# Nanobody mutations against a halobacterial output domain

The target is a halobacterial output domain-containing protein from Haloarculaceae.

Target sequence: MDPLVEQRVGRDRSLSTAVVELVASVSNTRIETLPPLYDAVDPDLLDGAFARSGTGLIAFPYNGHIVSVSGDRTVAVYEG

Starting nanobody, numbered sequentially along the chain: EVQLVESGGGLVQAGGSLRLSCVASGIKIGDHILAWYRQPPGNERDWVATILDDRTFYADSVKGRFTVSRDNAKNTLYLQMNSLEPEDTATYYCWDQFYQIWGQGTLVTVSS

In silico complex, binder last:
Amino acid sequence: MDPLVEQRVGRDRSLSTAVVELVASVSNTRIETLPPLYDAVDPDLLDGAFARSGTGLIAFPYNGHIVSVSGDRTVAVYEG
Amino acid sequence: EVQLVESGGGLVQAGGSLRLSCVASGIKIGDHILAWYRQPPGNERDWVATILDDRTFYADSVKGRFTVSRDNAKNTLYLQMNSLEPEDTATYYCWDQFYQIWGQGTLVTVSS
């Protein structure tokens, strides 16, 4: 399955912030109208999960999409 | 318990300055998407400013006069308001997108 959009997030940016911005973009809406990120994933867990870096994947549904975040800091958004 | 508490509001003359604070407890706000909104008396809540990562965004009506910032060590969001005008009179709220929580607000009154 190919993502609708994919972005490698620099280490100077929060992964949680990138998820919200990317899903807002794909959904053609503003970030303030999205559901709280906490309902879909713990933002602190997400931002801390790859502190040791390199490996792993977290995937979760958010605003009608499937979002994946990988250890190389790639955020991908798929059709739900 | 996750809370946001605003402070720093008060009465100020036009042309004056205030700095608002929003202290978070129960969460770390450092990487969150955070914003200030304001509700003028008898009106709807309007967006003022947003901070995400190291980027800031402002409503046209406050650009050049207001500055949003944060201090992660104090778990606090700030709004520096300069060159205040009577139309800036409102209750100011901080907001966290990740939890969609609001503070209880702090009143700013700007007199001519």

All structures and binding effects described here are computed predictions rather than measurements.

## Asp31 to Asn

What happens when the binder's CDR1 takes the mutation Asp31 to Asn?

Result: Predicted affinity increases. Asp31 makes a backbone hydrogen bond to target Thr17 but sits near the negative target Asp47. Asn hydrogen-bonds to Asp47 and touches target Ser14, probably relieving a repulsion. This mutant becomes the parent, the best design so far.

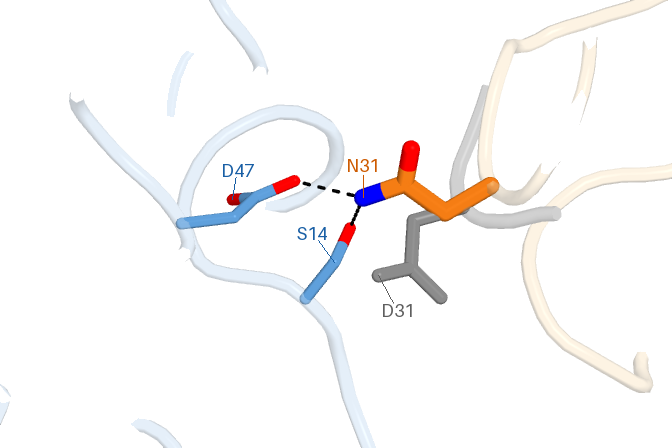
Asp31 to Asn, with the old side chain gray, the new one orange, and target Ser14 and Asp47 blue. Throughout, dashed lines are the polar contacts of just the one model drawn; the discussion ignores those that don't recur across predictions.

## Tyr99 to Gln

How does the parent respond to Tyr99 to Gln in CDR3?

Result: The modelled interaction gets much weaker. Tyr99 rests against target Tyr38, and with Gln the binder cannot be placed reliably. This parent may depend on that ring contact, and it keeps Tyr.

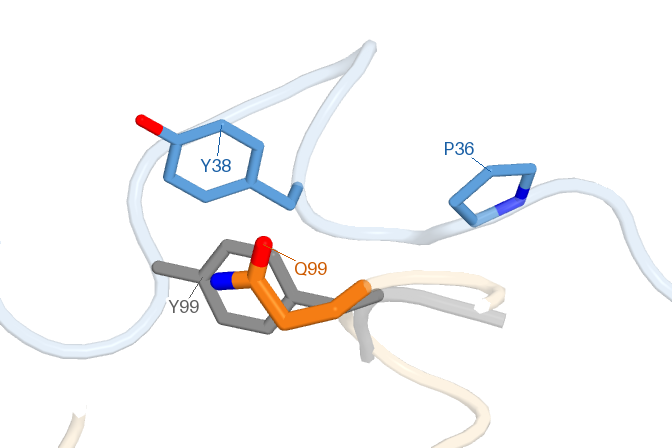
Tyr99 to Gln, with target Pro36 and Tyr38.

## Arg55 to Asp and Tyr99 to His

What about Arg55 to Asp in CDR2 together with Tyr99 to His?

Result: The pair is expected to hurt badly and is dropped. In the parent, Arg55 forms a salt bridge with target Glu21, though it lies near target Arg13, and Tyr99 meets target Tyr38. The mutant has no dependable binding geometry, and either mutation could be responsible.

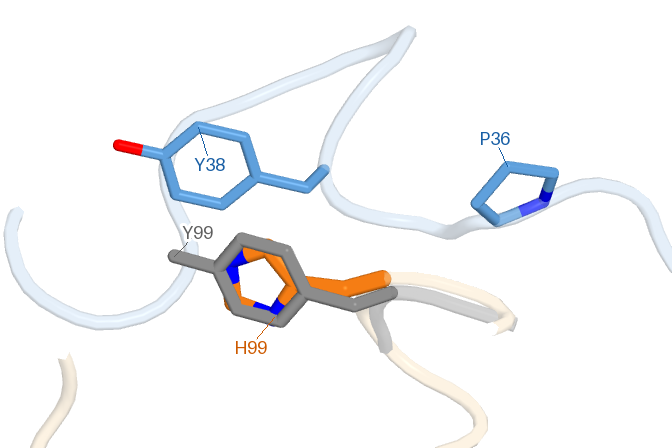
Tyr99 to His, with target Pro36 and Tyr38.

## Phe98 to Leu and Gln100 to Asn

What comes of shrinking two CDR3 residues, Phe98 to Leu and Gln100 to Asn?

Result: The modelled interaction gets stronger, and both mutations carry forward. Leu98 still touches target Ser16 and Leu37 and bonds to the Tyr38 backbone, but gives up Val20, Pro43 and a backbone bond to Leu37. Asn100 keeps target Pro36 while losing bonds to the Glu32 and Leu34 backbones.

Elsewhere, binder Trp47 and Tyr99 reach target Glu32 and Pro43 respectively, and binder Asp53 trades its bonds to target Ser14 for a salt bridge with Arg13. Binder Asn31 loses its bond to target Asp47. These mixed changes single out no cause.

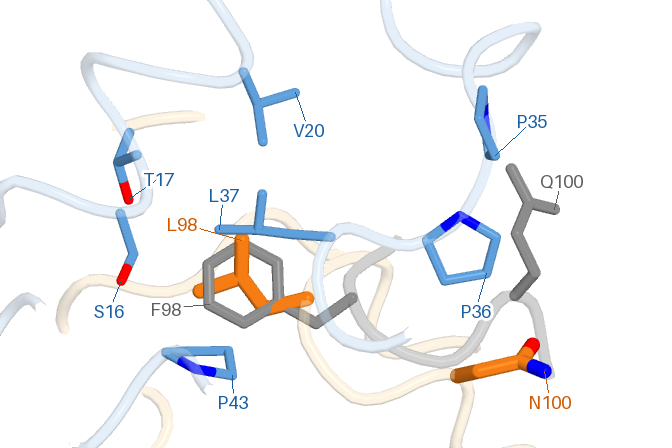
Phe98 to Leu and Gln100 to Asn, with target Ser16, Val20, Pro36, Leu37 and Pro43.

## Trp95 to Thr

What does Trp95 to Thr do in CDR3?

Result: Predicted affinity decreases sharply, so Trp stays. It only grazes target Glu32, Leu34 and Pro36, yet Thr yields no convincing complex. Such light contacts do not explain the loss; perhaps the large ring supports the loop's shape.

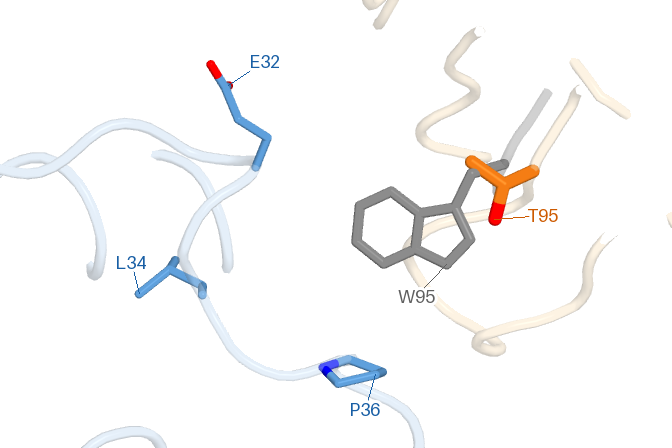
Trp95 to Thr, with target Glu32, Leu34 and Pro36.

## Asp53 to Gln

How does removing a CDR2 charge with Asp53 to Gln play out?

Result: It is expected to hurt greatly and is not kept. Asp53 lies near the like-charged target Glu21 but forms a salt bridge with target Arg13. With Gln the binder's placement becomes uncertain, suggesting that the bridge outweighs the repulsion.

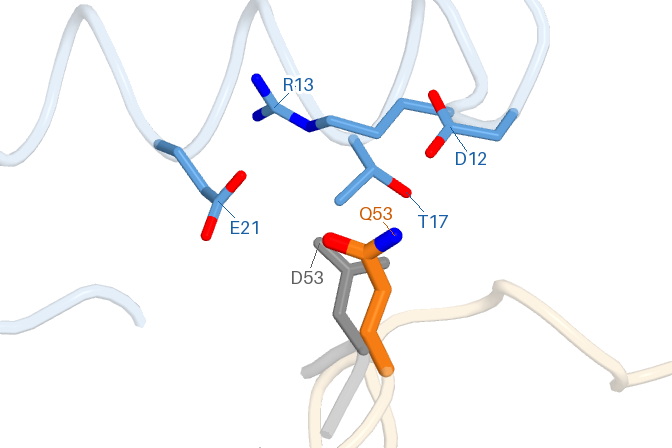
Asp53 to Gln, with target Asp12, Arg13, Thr17 and Glu21.

## Leu52 to Ser

What follows from Leu52 to Ser, next door in CDR2?

Result: Predicted affinity increases, making this mutant the parent. Leu52 leans on target Thr17, whereas Ser hydrogen-bonds to target Glu21. Binder Gln97 also gains a backbone bond with target Leu37, so the smaller residue may let the binder settle more closely.

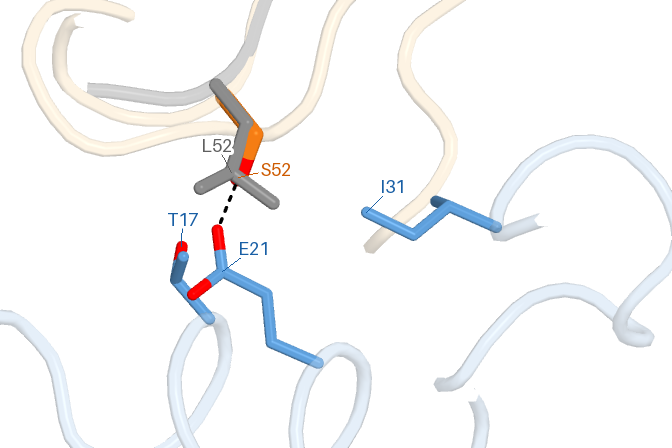
Leu52 to Ser, with target Thr17, Glu21 and Ile31.

## Ile33 to Asn

What is the effect of Ile33 to Asn in CDR1?

Result: The modelled interaction gets far weaker, and Ile stays. Ile33 covers target Thr17, Val20 and Ile31, while Asn reaches only Ile31. An amide probably suits this largely nonpolar patch poorly. New contacts from binder Trp47 to target Arg30 and binder Thr50 to target Glu32 do not compensate.

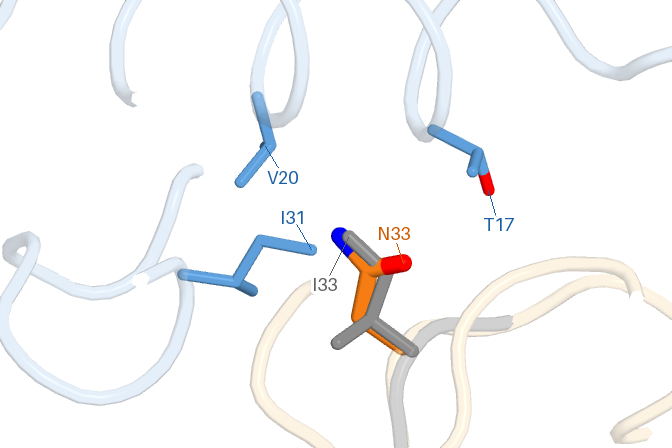
Ile33 to Asn, with target Thr17, Val20 and Ile31.

## Tyr99 to Arg

What if Tyr99 to Arg puts a positive charge in CDR3?

Result: Predicted affinity decreases, and the parent stands. Tyr99 by now touches target Tyr38, Pro43 and Asp44, hydrogen-bonding to the last. Arg keeps Tyr38 and forms salt bridges with target Asp42 and Asp44. Those bridges may not repay the lost packing and the cost of drawing charges out of water.

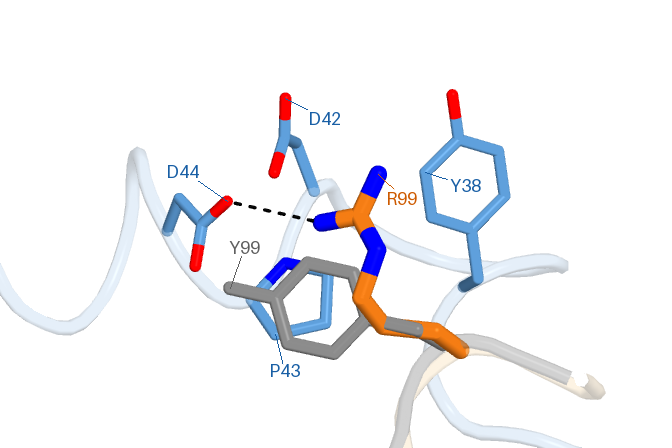
Tyr99 to Arg, with target Tyr38, Asp42, Pro43 and Asp44.

## Thr50 to Leu and Tyr99 to Gln

How does Thr50 to Leu in CDR2 fare alongside Tyr99 to Gln?

Result: Together they are expected to help, and both enter the parent. Thr50 only skims target Glu32, while Leu lies against Ile31 and Glu32. Gln99 loses target Tyr38 but keeps Pro43 and the Asp44 hydrogen bond. Binder Gln97 and Leu98 gain contact with target Pro36 and Pro43 respectively.

Gln99 alone is strongly disfavored in an earlier parent, so its effect seems to depend on context. Leu50 or the intervening mutations could account for the difference.

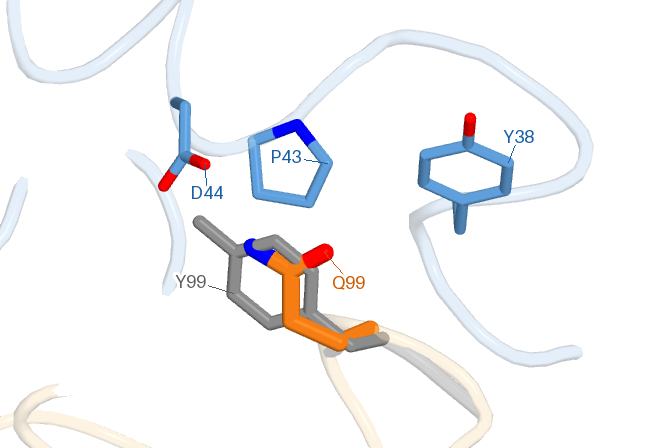
Tyr99 to Gln, with target Tyr38, Pro43 and Asp44.

## Phe57 to Val and Gln97 to Arg

What do Phe57 to Val in CDR2 and Gln97 to Arg in CDR3 do together?

Result: Predicted affinity decreases steeply, and neither is kept. Val57 loses the ring's contact with target Ile31. Arg97 retains the backbone bond with target Leu37 but turns toward Glu32 and Leu34, giving up Val20, Pro36 and hydrogen bonds to Tyr62 and the Pro35 backbone. That lost network is a plausible cause, though this mutant does not separate the two mutations.

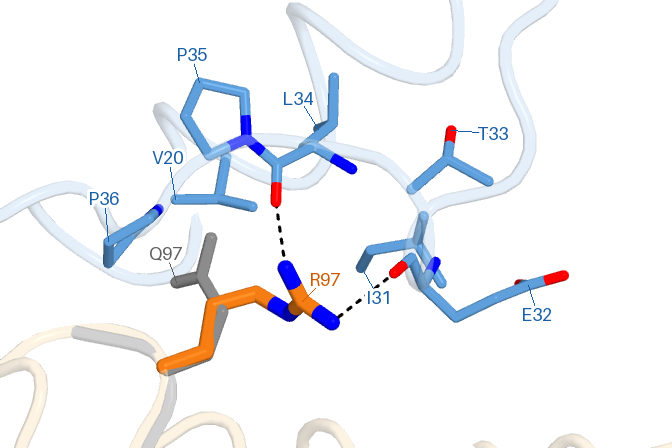
Gln97 to Arg, with target Val20, Glu32, Leu34, Pro35 and Pro36.

## Asn31 to Asp and Ser52 to Ala

Where do Asn31 to Asp and Ser52 to Ala leave the binder?

Result: Predicted affinity is about unchanged, and the parent is retained. Asp31 keeps the contacts with target Ser14 and Thr17 and adds a backbone bond to Ser14. Ala52 loses the bond to target Glu21, and binder Gln99 loses its bond to target Asp44. Small size may matter more than a hydroxyl at position 52, although the mutations could offset each other.

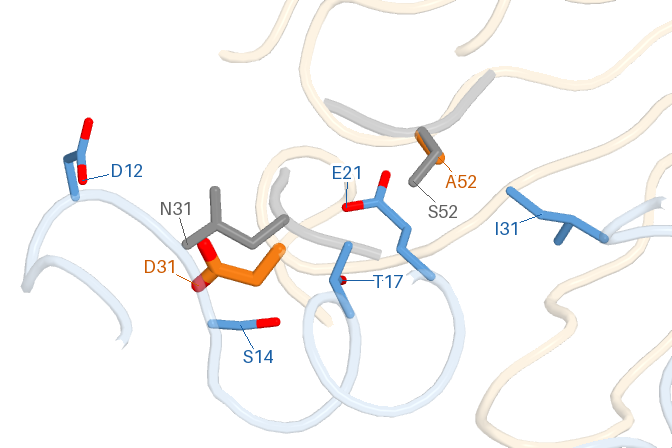
Asn31 to Asp and Ser52 to Ala, with target Ser14, Thr17, Glu21 and Ile31.

## Leu98 to Gly

What happens when Leu98 to Gly removes a CDR3 side chain?

Result: The modelled interaction gets much weaker, so Leu remains. It nestles among target Ser16, Leu37 and Pro43, its backbone bonded to that of Tyr38. Gly gives no well-defined complex, probably because it empties this space and loosens the loop.

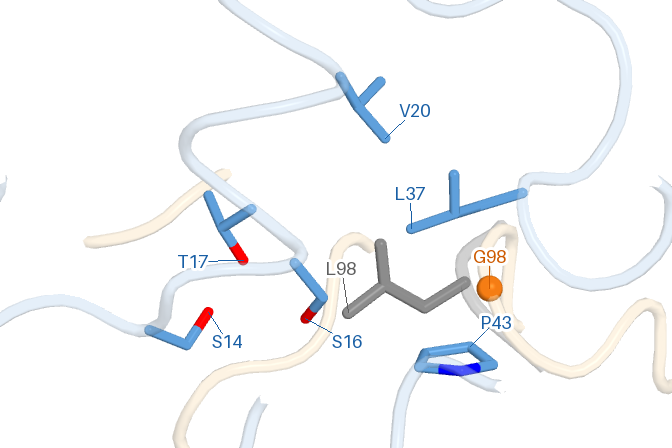
Leu98 to Gly, with target Ser16, Val20, Leu37 and Pro43.

## Leu50 to Phe

How does CDR2 take the larger side chain of Leu50 to Phe?

Result: The mutation is expected to hurt and is set aside. Both residues contact target Ile31 and Glu32, so the contacts leave the difference unexplained. The rigid ring may fit less comfortably.

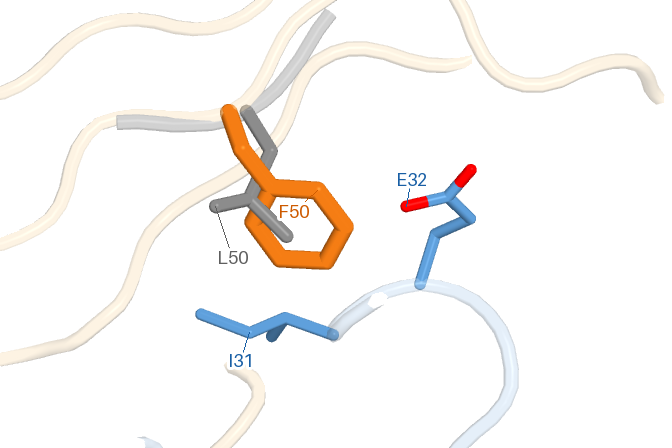
Leu50 to Phe, with target Ile31 and Glu32.

## Asn100 to Tyr

What does Asn100 to Tyr bring to CDR3?

Result: Predicted affinity decreases greatly, and Asn stays. Asn100 sits against target Pro36, while the mutant finds no reliable position on the target. Both Gln and Asn are accommodated here, which suggests the ring is too bulky.

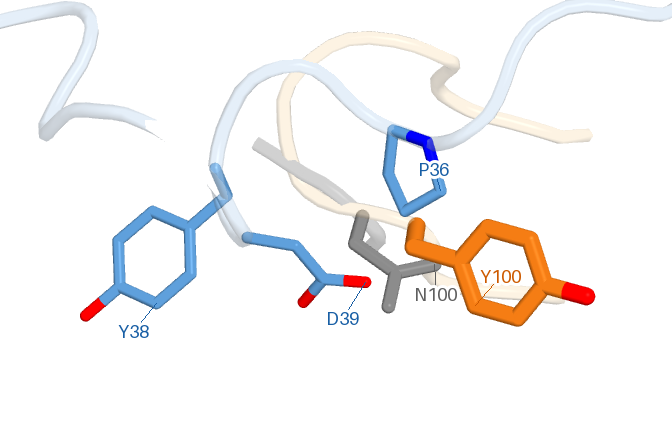
Asn100 to Tyr, with target Pro36, Tyr38 and Asp39.

## Leu98 to Val

How does Leu98 to Val compare with the parent?

Result: The modelled interaction gets weaker, and Leu is kept. Val preserves contact with target Ser16 and Pro43 and the backbone bond with Tyr38, but misses Leu37. Both Phe and Leu reach that residue, so Val is probably too short.

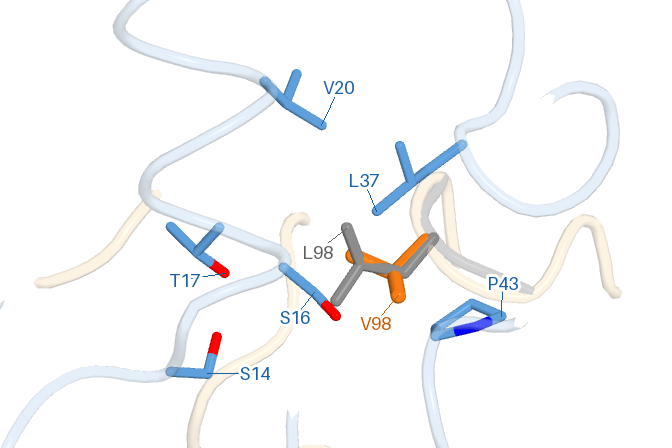
Leu98 to Val, with target Ser16, Val20, Leu37 and Pro43.

## Leu50 to Thr and Ser52 to Leu

What if Leu50 to Thr and Ser52 to Leu restore two starting CDR2 residues?

Result: This is expected to hurt severely, and the parent stands. Thr50 loses the hold on target Ile31 and Glu32, while Leu52 exchanges the bond to target Glu21 for contact with Thr17. This agrees with the earlier preference for Ser52 but does not isolate the role of position 50.

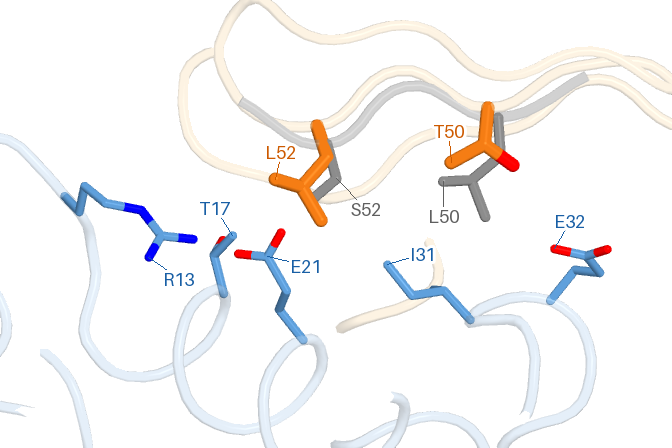
Leu50 to Thr and Ser52 to Leu, with target Thr17, Glu21, Ile31 and Glu32.

## Phe57 to Asp

What does Phe57 to Asp do in CDR2?

Result: The modelled interaction stays about as strong, and the parent keeps Phe. The ring touches target Ile31, whereas Asp makes no lasting contact. The ring therefore seems dispensable, which points to Arg97 as the likelier problem in the mutant with Val57.

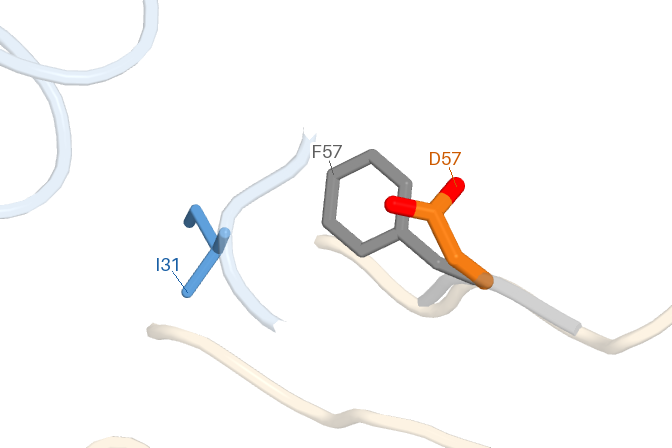
Phe57 to Asp, with target Ile31.

## The resulting design

The best design overall is the mutant that adds Thr50 to Leu and Tyr99 to Gln. It also carries Asp31 to Asn, Leu52 to Ser, Phe98 to Leu and Gln100 to Asn. Its predicted affinity is far above that of the start, and its interface is modelled with confidence.

Final sequence: EVQLVESGGGLVQAGGSLRLSCVASGIKIGNHILAWYRQPPGNERDWVALISDDRTFYADSVKGRFTVSRDNAKNTLYLQMNSLEPEDTATYYCWDQLQNIWGQGTLVTVSS

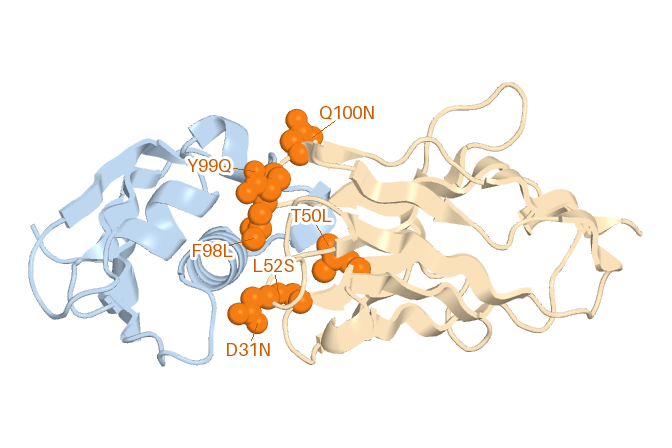
The final complex, with the target pale blue, the binder pale orange and side chains that differ from the start as orange spheres.

## What does this target want from a binder?

The predictions favor a CDR3 that lies along target Pro35 to Tyr38, with backbone hydrogen bonds from binder Gln97 and Leu98. They favor a hydrogen-bonding amide at 97, a hydrophobic residue at 98 long enough to reach target Leu37, and binder Trp95 and a compact Asn100 beside target Pro36. Binder position 99 meets target Pro43 and Asp44 as Tyr or, in a suitable background, Gln.

In the other loops, they favor aliphatic Ile33 and Leu50 around target Ile31, a small residue at 52 near target Glu21, and Asp53 opposite target Arg13. Neutral Asn31 is preferred in the starting context, though less clearly later, and position 57 appears tolerant.

The predictions argue against shrinking binder Trp95 or Leu98, putting Asn at 33, neutralizing Asp53, or placing rings at 50 or 100. They also disfavor Arg at 99, despite its new salt bridges, and probably at 97.